The target is a 2Fe-2S ferredoxin-type iron-sulfur binding domain protein from bacteria.

Target sequence: MKKLITLNINGQEFDLAVSPRDLLVDVIRRKVGLTGTKKGCGQGDCGACTVLMDGRPILSCLTLAVACQGRRIQTIEGLSEGDKLHPIQESFVEHGAVQCGFCTPGMILSAKALLDRNPHPSEEEIKLGIAGNLCRCTGYKKIVESIAGAAEKMAEGEG
Starting binder: GPKKSLEAQLEFVDILEKDPSEKTALKLLKAIVKLFDDKKIKISQIEALLDFVLDFRKDAKIDIEKFKKKMKKELKKLTGDEELISIFN

Folding the sequences together gives this model.
């Protein structure tokens, strides 16, 4: 059975025909065409599928698309404005925190949720904010440094 | 956790596809309350499950607000937990 739903993704509404069993990650990737969200373990262990729902991190591989009606979904594609990278994305590049890139979208979105709520996090607070995201390609030290650097960039822009 | 919530939602899809009736949806409400009373799910997961049942029935040409009020009334019969009941406020 297909259901007609409307999803708000990155501020744009999409009218979609989905199965009631379709996972959010698969709808985002296959029906909307936004492939920046990665489907990793599929079991909630790795966090590669992390997107934001109403500003909070969720596991899109464990979330049914039909359950996201009326919610705001943000993916990595919605973080940049045109060709301008978000300060978090810039900091990841600058600190060499991007290797294969598989974990990076989820990690960056977890960092965004953290920094939106805690603009000056301690190192321990940064580690807690990304505890749900695993990355085997990139060293966690570089990731923590990238998030701290992003916090500094965003603070400089507060004026 | 989130995996248990997904598993419950998938089971609910199987049940509601066979019989999308109000009676079946109210049976699923009872199952949700039992999971909460058994400490198998948290209050935030209950909100997601209840929203799922409501959204699933939007295509059934029913008055969603009238059904939501009925679910709240049935929930009050099943539990005295005011936090759980407040989900429908």
């Amino acid at each position: 059975m297909k259901k007609l739903i409307t999803l708000n993704i990155n501020g744009q509404e999409f009218d979609l025909a989905v199965s009631p069993r379709d996972l959010l990650v698969d709808v985002i990737r296959r029906k909307v065409g936004l492939t920046g969200t990665k489907k990793g373990c599929g079991q909630g262990d790795c966090g590669a599928c992390t997107v934001l729902m109403d500003g909070r991190p969720i596991l899109s591989c464990l979330t049914l698309a039909v359950a996201c009606q009326g919610r705001r979904i943000q993916t990595i594609e919605g973080l940049s404005e045109g060709d301008k990278l978000h300060p978090i994305q810039e900091s990841f590049v600058e600190h060499g925190a991007v290797q294969c890139g598989f974990c990076t979208p989820g990690m960056i979105l977890s960092a965004k949720a953290l920094l939106d709520r805690n603009p000056h996090p301690s190192e321990e607070e940064i580690k807690l904010g990304i505890a749900g995201n695993l990355c085997r390609c990139t060293g966690y030290k570089k990731i923590v440094e990238s998030i701290a650097g992003a916090a500094e960039k965003m603070a400089e822009g507060e004026g | 956790g989130p995996k248990k919530s997904l598993e419950a939602q998938l089971e609910f899809v199987d049940i509601l596809e066979k019989d999308p009736s109000e009676k079946t949806a109210l049976k699923l409400l009872k199952a949700i309350v039992k999971l909460f009373d058994d400490k198998k799910i948290k209050i935030s997961q209950i909100e997601a499950l209840l929203d799922f049942v409501l959204d699933f029935r939007k295509d059934a040409k029913i008055d969603i607000e009238k059904f939501k009020k009925k679910m709240k009334k049935e929930l009050k019969k099943l539990t005295g937990d005011e936090e759980l009941i407040s989900i429908f406020n």

Every structure and every effect described here is computed, not measured: a structural model considers them likely, but no experiment has checked them.

Take the starting binder as the working design, and look first at a loop and the beginning of the helix after it. What would you expect from K40S/K42P/S44V? In the binder, Lys40 and Lys42 sit in the loop and Ser44 sits in the third helix, and none of the three has a steady contact with the target. The changes remove two positive charges and put a greasy side chain where a small polar one was.

By the model, the new binder is more likely to bind, so all three changes are carried forward. Val44 now packs against the target's Met53, Asp54 and Arg56, while Pro42 lightly brushes Pro57 and Ile58, and Ser40 still touches nothing. The whole binder also shifts, and Gln45 and Glu47 gain hydrogen bonds to the target's Thr63 and Arg71. A plausible reason is that valine offers a nonpolar surface that serine lacks, though the three changes came together and none can take the credit alone.

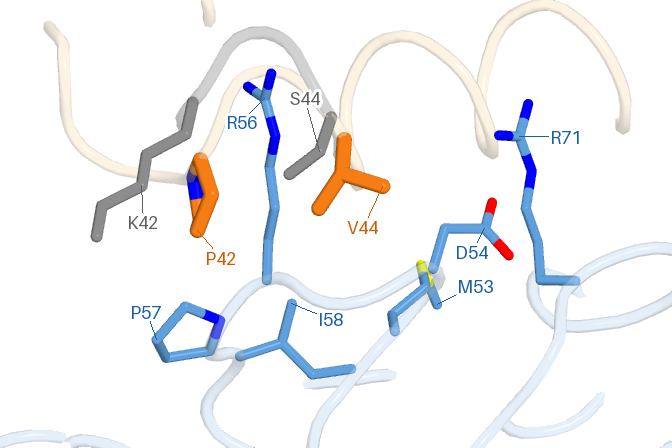
Close-up of S44V and K42P near the target's Met53, Asp54, Arg56, Pro57, Ile58 and Arg71, with the old side chains gray, the new ones orange and the target's residues blue. The close-ups each come from a single predicted structure, whose polar contacts are dashed; a bond that most other predictions lack is treated as absent in the text.

Now consider three binder residues that already touch the target. Leu6, in the first helix, packs on the target's Leu23, Leu62 and Leu64. In the third helix, Glu47 forms a salt bridge with Arg71 and a hydrogen bond to it through its own backbone, and Ala48 lies against the same arginine. What does L6I/E47D/A48K do to this arrangement?

The modelled interaction gets much weaker, and the working design stays as it was. The model no longer settles on a placement it trusts, so no new contacts can be read. Aspartate keeps the negative charge of glutamate but is shorter, which may leave it a poorer partner for Arg71. Since three changes were made at once, that remains a guess.

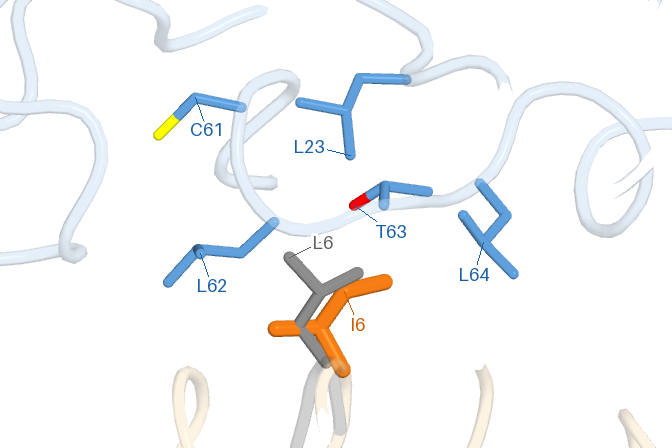
Close-up of L6I near the target's Leu23, Cys61, Leu62, Thr63 and Leu64.

Which matters more at a contact, the charge or the exact side chain? The next round, K3R/P42A/E47G, touches on both. Lys3, in the first helix, only grazes the target's Gln43, and arginine would keep its positive charge. Pro42 makes light contact with Pro57 and Ile58. Glu47 holds Arg71 as before, and glycine would leave it no side chain at all.

This version is far less likely to bind, by the model, and it is set aside. Again there is no dependable pose from which to read contacts. The loss of the negative charge facing Arg71 is a reasonable suspect, because glycine cannot form a salt bridge, but the round does not separate it from the other two changes.

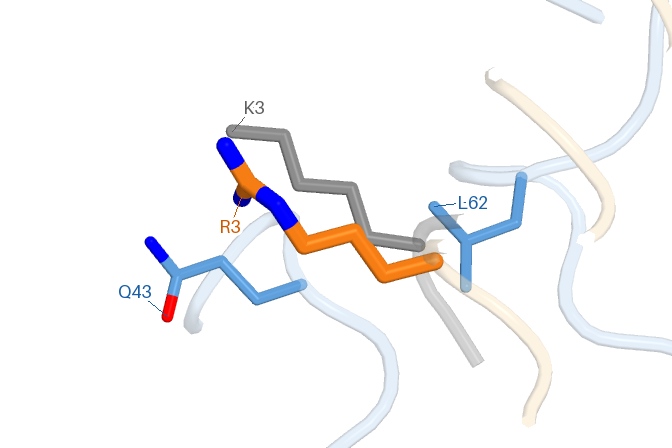
Close-up of K3R near the target's Gln43 and Leu62.

Suppose the next round adds one charge of each sign, with P2E/A48R. Pro2, at the start of the first helix, lightly touches the target's Gln43, Gly44 and Leu62. Ala48 packs on Arg71. How might the balance fall?

The predicted binding is essentially unchanged, and the working design is kept. Glu2 packs on Leu59 and Leu62, and Arg48 makes only slight contact with Met53 and Ile58. The binder shifts as well: Val13 gains contact with Arg21 and Phe52 with Leu64, while Val44 loses its packing on Met53 and Arg56. Contacts won in one place and lost in another may roughly cancel out.

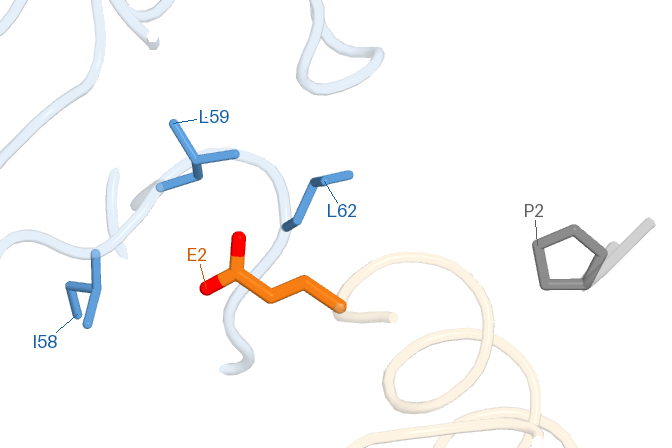
Close-up of P2E near the target's Ile58, Leu59 and Leu62, with the old binder laid onto the new pose.

What if an aromatic side chain at the interface is exchanged for a charged one? In L26I/F52R, Leu26 sits in the second helix, away from the target, while Phe52, in the third helix, packs on the target's Val66 and Ala67.

The model rates this binder more likely to bind, and both changes join the working design. Ile26 still touches nothing. Arg52 packs on Gln69, and its side chain forms hydrogen bonds to the backbone of Ala67 and Gln69. Arginine can make such bonds and phenylalanine cannot, which may compensate for the lost greasy packing, although L26I was changed at the same time.

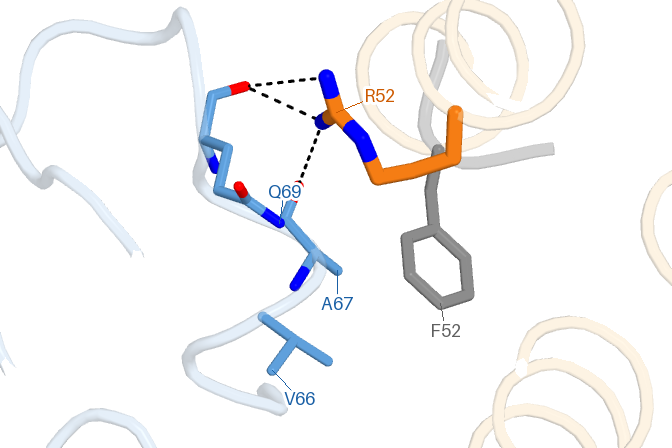
Close-up of F52R near the target's Val66, Ala67 and Gln69.

Position 52 now returns to its original residue, in different company: A25P/R52F/I64E. Arg52 has the hydrogen bonds just described. Ala25, in the second helix, and Ile64, in the fourth, have no steady contact with the target. Can changes away from the interface matter here?

The modelled interaction becomes far weaker, and none of the three is kept. No confident placement comes out of the model. One possibility is that proline, which fits poorly inside a helix, disturbs the binder's own fold, but the round cannot show which change is responsible.

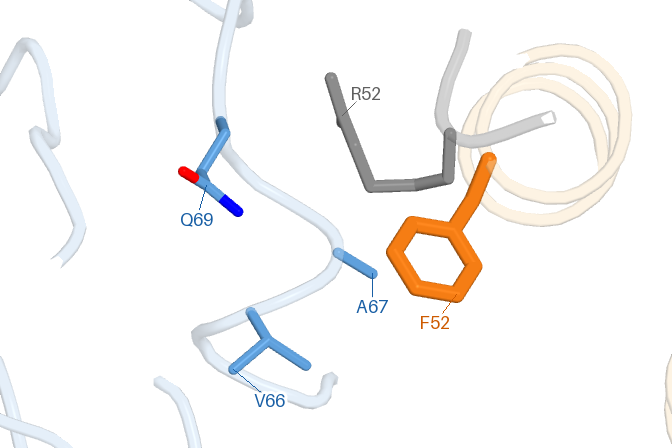
Close-up of R52F near the target's Val66, Ala67 and Gln69.

How does the binder respond to more positive charge? P2K/D37K places one lysine at the edge of the interface, where Pro2 lightly touches the target's Gln43 and Leu62, and another in the second helix, where Asp37 touches nothing on the target.

Binding becomes much less likely, by the model, and the working design does not change. The pose is too uncertain to say where either lysine ends up. The earlier contacts do not explain so large a drop, and the two changes cannot be told apart here.

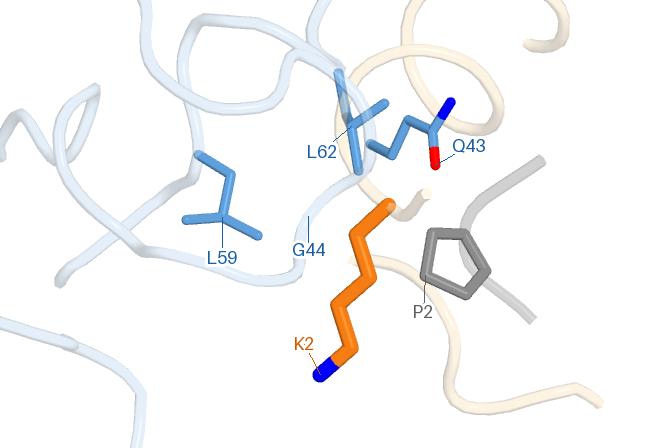
Close-up of P2K near the target's Gln43, Gly44, Leu59 and Leu62, with the variant laid onto the earlier design's pose.

Three contact residues change together in L6F/E47P/A48G. Leu6 packs on the target's Leu62 and Leu64, Glu47 has its salt bridge and backbone hydrogen bond to Arg71, and Ala48 packs on Arg71. Would a larger greasy residue at position 6 make up for what changes at 47 and 48?

It does not appear to: the predicted interaction is far weaker, and the three changes are dropped. The model offers no reliable pose. Proline carries no charge, so the salt bridge to Arg71 cannot survive, and this may be part of the loss. The effect of Phe6 by itself remains unknown.

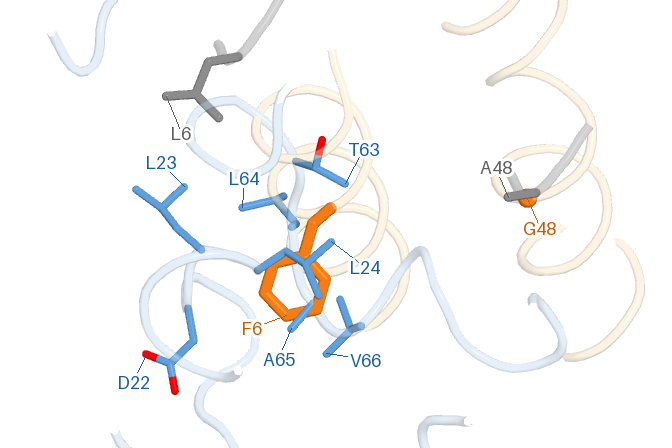
Close-up of L6F and A48G near the target's Asp22, Leu23, Leu24, Thr63, Leu64, Ala65 and Val66, with the variant laid onto the earlier design's pose.

Further along the first helix, Leu10 packs on the target's Arg21 and Leu64, and Val13 packs on Pro20 and Leu64. Arg52, in the third helix, still has its hydrogen bonds to the backbone of Ala67 and Gln69. What follows from L10F/V13Q/R52I?

By the model, this binder is much less likely to bind, and the working design stands. Its placement is not trustworthy, so the new side chains cannot be assigned contacts. Phenylalanine is bulkier than leucine and may fit less well at position 10, but any of the three changes, or their combination, could be at fault.

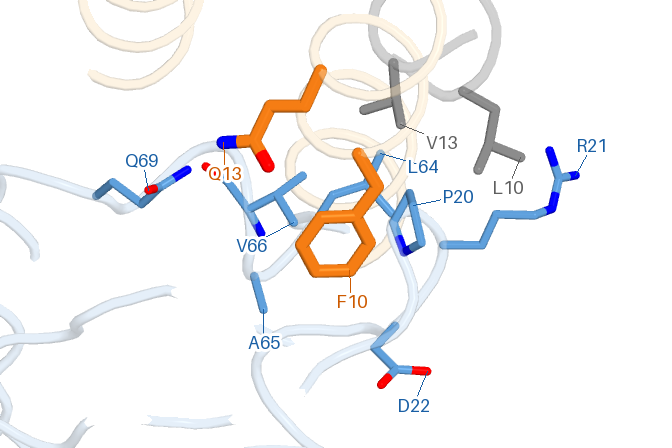
Close-up of V13Q and L10F near the target's Pro20, Arg21, Asp22, Leu64, Ala65, Val66 and Gln69, with the variant laid onto the earlier design's pose.

Two changes seen before now meet a new one: P2K/I43K/R52F. Pro2 grazes the target's Gln43 and Leu62, Ile43 in the third helix touches nothing, and Arg52 is bonded to the backbone of Ala67 and Gln69. Is the result the same as when P2K and R52F appeared in other combinations?

This time the modelled interaction gets stronger, and all three changes are carried forward. Lys2 packs on Gly44, and its side chain forms a hydrogen bond to that residue's backbone. Phe52 packs on Val66 and Ala67 again, and Lys43 stays clear of the target. Lysine can form a side-chain hydrogen bond that proline cannot, which may contribute. The result also shows that neither P2K nor R52F is harmful in every setting.

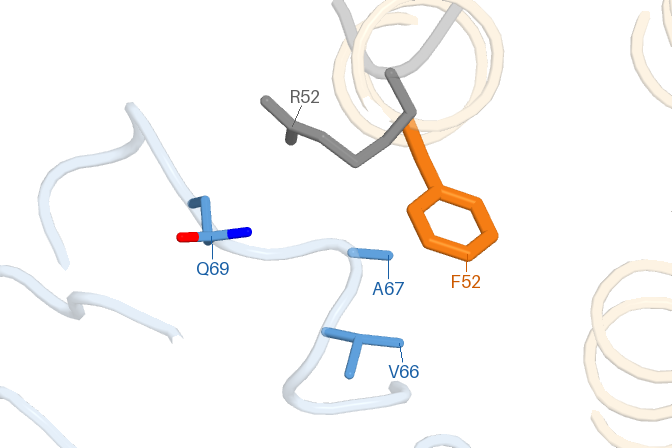
Close-up of R52F near the target's Val66, Ala67 and Gln69.

What can be expected from F12M/L54V, two swaps of one greasy residue for another? Phe12 is in the first helix and Leu54 in the third, and neither has a steady contact with the target.

The new binder is more likely to bind, by the model, so both changes enter the working design. Met12 and Val54 do not touch the target either, so the contacts leave the gain unexplained. An effect on the binder's own packing is possible, but nothing here demonstrates it.

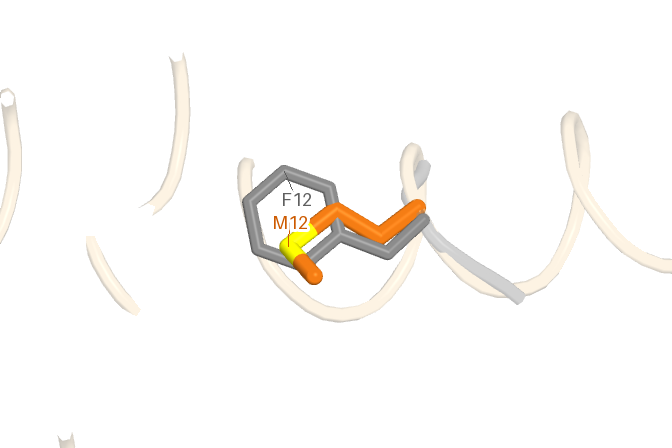
Close-up of F12M, with no target residue close enough to be drawn.

Return to the loop and the third helix with P42K/Q45L. Pro42 packs on the target's Ile58. Gln45 packs on Thr63 and uses its side chain for hydrogen bonds to Thr63 and to the backbone of Leu62. What is the cost, or the benefit, of a lysine at 42 and a greasy leucine at 45?

The prediction falls sharply, and the working design is left alone. No firm pose remains. Leucine's side chain cannot form hydrogen bonds, so losing those of Gln45 is a likely contributor. Lysine at 42 was present in the starting binder, which did have a modelled pose, but its share of this loss is not isolated.

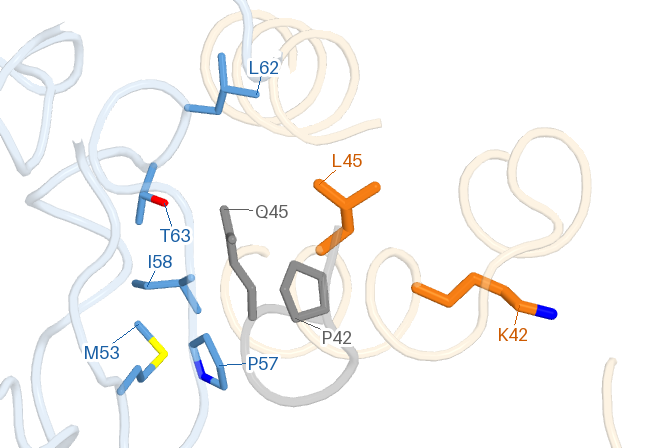
Close-up of Q45L and P42K near the target's Met53, Pro57, Ile58, Leu62 and Thr63, with the variant laid onto the earlier design's pose.

Q45L appears again in K2P/Q45L/D55I. Lys2 has its hydrogen bond to the backbone of Gly44, Gln45 has its bonds to Leu62 and Thr63, and Asp55, in the third helix, touches nothing on the target. Could a greasy residue at 55 find something new to hold?

It does, yet the binder is far less likely to bind, by the model, and the changes are rejected. Here the new contacts can be read. Ile55 packs on the target's Lys3 and Val66, and Pro2 on Leu59, but Leu45 has no steady contact. The binder shifts, and Gln9 loses its contacts with Leu62 and Leu64. The extra greasy contacts seem not to repay the lost hydrogen bonds, though the three changes still cannot be separated.

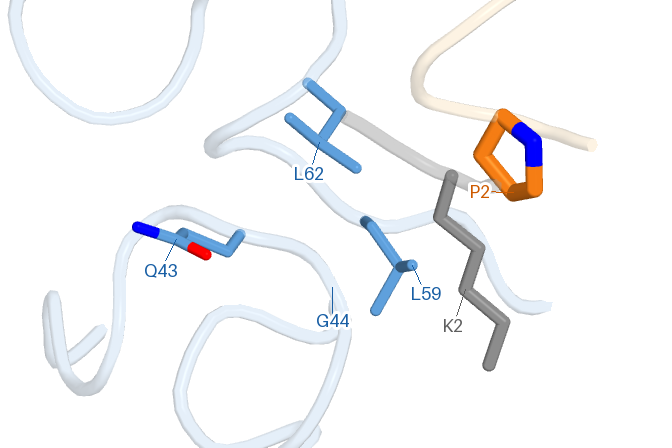
Close-up of K2P near the target's Gln43, Gly44, Leu59 and Leu62.

What does V13M/V44S do? Val13, in the first helix, lightly touches the target's Pro20 and Leu64, and Val44, in the third, packs on Met53 and Arg56. Methionine stays greasy, while serine is the residue that position 44 had at the start.

The modelled interaction weakens greatly, and both valines stay. The pose is no longer dependable. Serine is smaller and more polar than valine, so it probably packs less well on Met53, but V13M may share the blame.

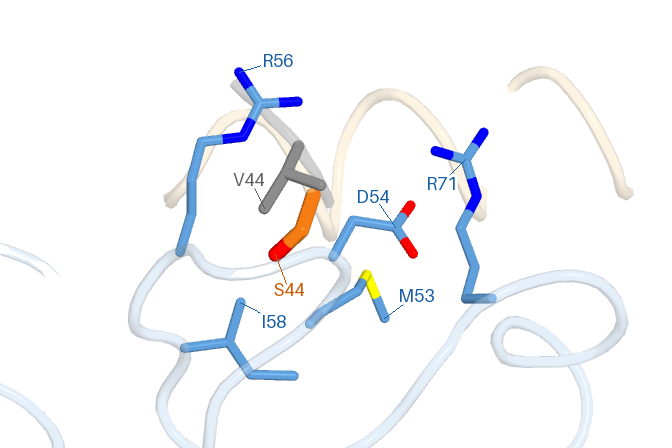
Close-up of V44S near the target's Met53, Asp54, Arg56, Ile58 and Arg71, with the variant laid onto the earlier design's pose.

Finally, weigh E17R/V44T/D55Y. Glu17, in the first helix, forms a salt bridge with the target's Arg21. Val44 packs on Met53 and Arg56, and Asp55 has no steady contact. What becomes of the interface when position 17 changes sign?

Binding is much less likely, by the model, and the working design remains in place. No reliable contacts can be read. Arg17 would bring a positive charge towards the positive Arg21, so repulsion is a sensible suspicion, with the other two changes as possible partners in the loss.

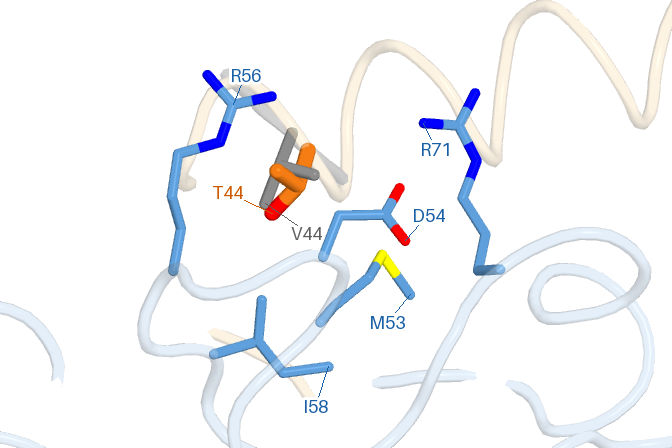
Close-up of V44T near the target's Met53, Asp54, Arg56, Ile58 and Arg71, with the variant laid onto the earlier design's pose.

The working design after this round is the best of all, and the model rates it far more likely to bind than the starting binder.

Final binder: GKKKSLEAQLEMVDILEKDPSEKTAIKLLKAIVKLFDDKSIPKVQIEALLDFVVDFRKDAKIDIEKFKKKMKKELKKLTGDEELISIFN

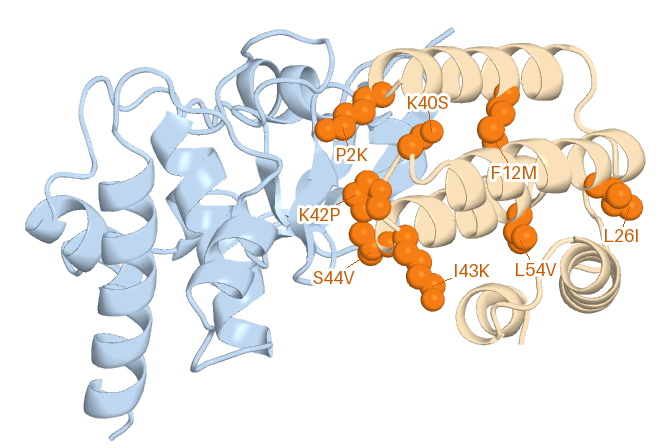
The whole final complex, with the target pale blue, the binder pale orange and the side chains that differ from the start shown as orange spheres.

What, then, does this target want from a binder? The predictions favor a first helix with leucines at 6 and 10, facing the target's Leu62 and Leu64, and acids at 14 and 17, paired with Arg21. Gln9 adds a side-chain hydrogen bond to the backbone of Leu62. Lysine at 2 suits the final design, where it bonds to the backbone of Gly44, but its effect depended on the changes around it.

In the third helix, they favor valine at 44 against Met53 and Arg56, glutamine at 45 for its hydrogen bonds, and acids at 47 and 51 to pair with Arg71. Phenylalanine at 52 packs well on Val66 and Ala67, though arginine also served there for a time. Alanine fits at 48, where arginine did about as well in one round. Proline at 42, in the loop before this helix, adds a small greasy contact with Ile58.

The predictions advise against replacing Gln45 with leucine, Glu47 with aspartate, glycine or proline, Val44 with serine or threonine, or the acid at 17 with a positive residue. Each of these appeared only in combinations that did much worse, so they are strong cautions and not proven causes. Changes away from the interface also deserve care: some accompanied gains and others large losses, and the contacts alone do not explain which.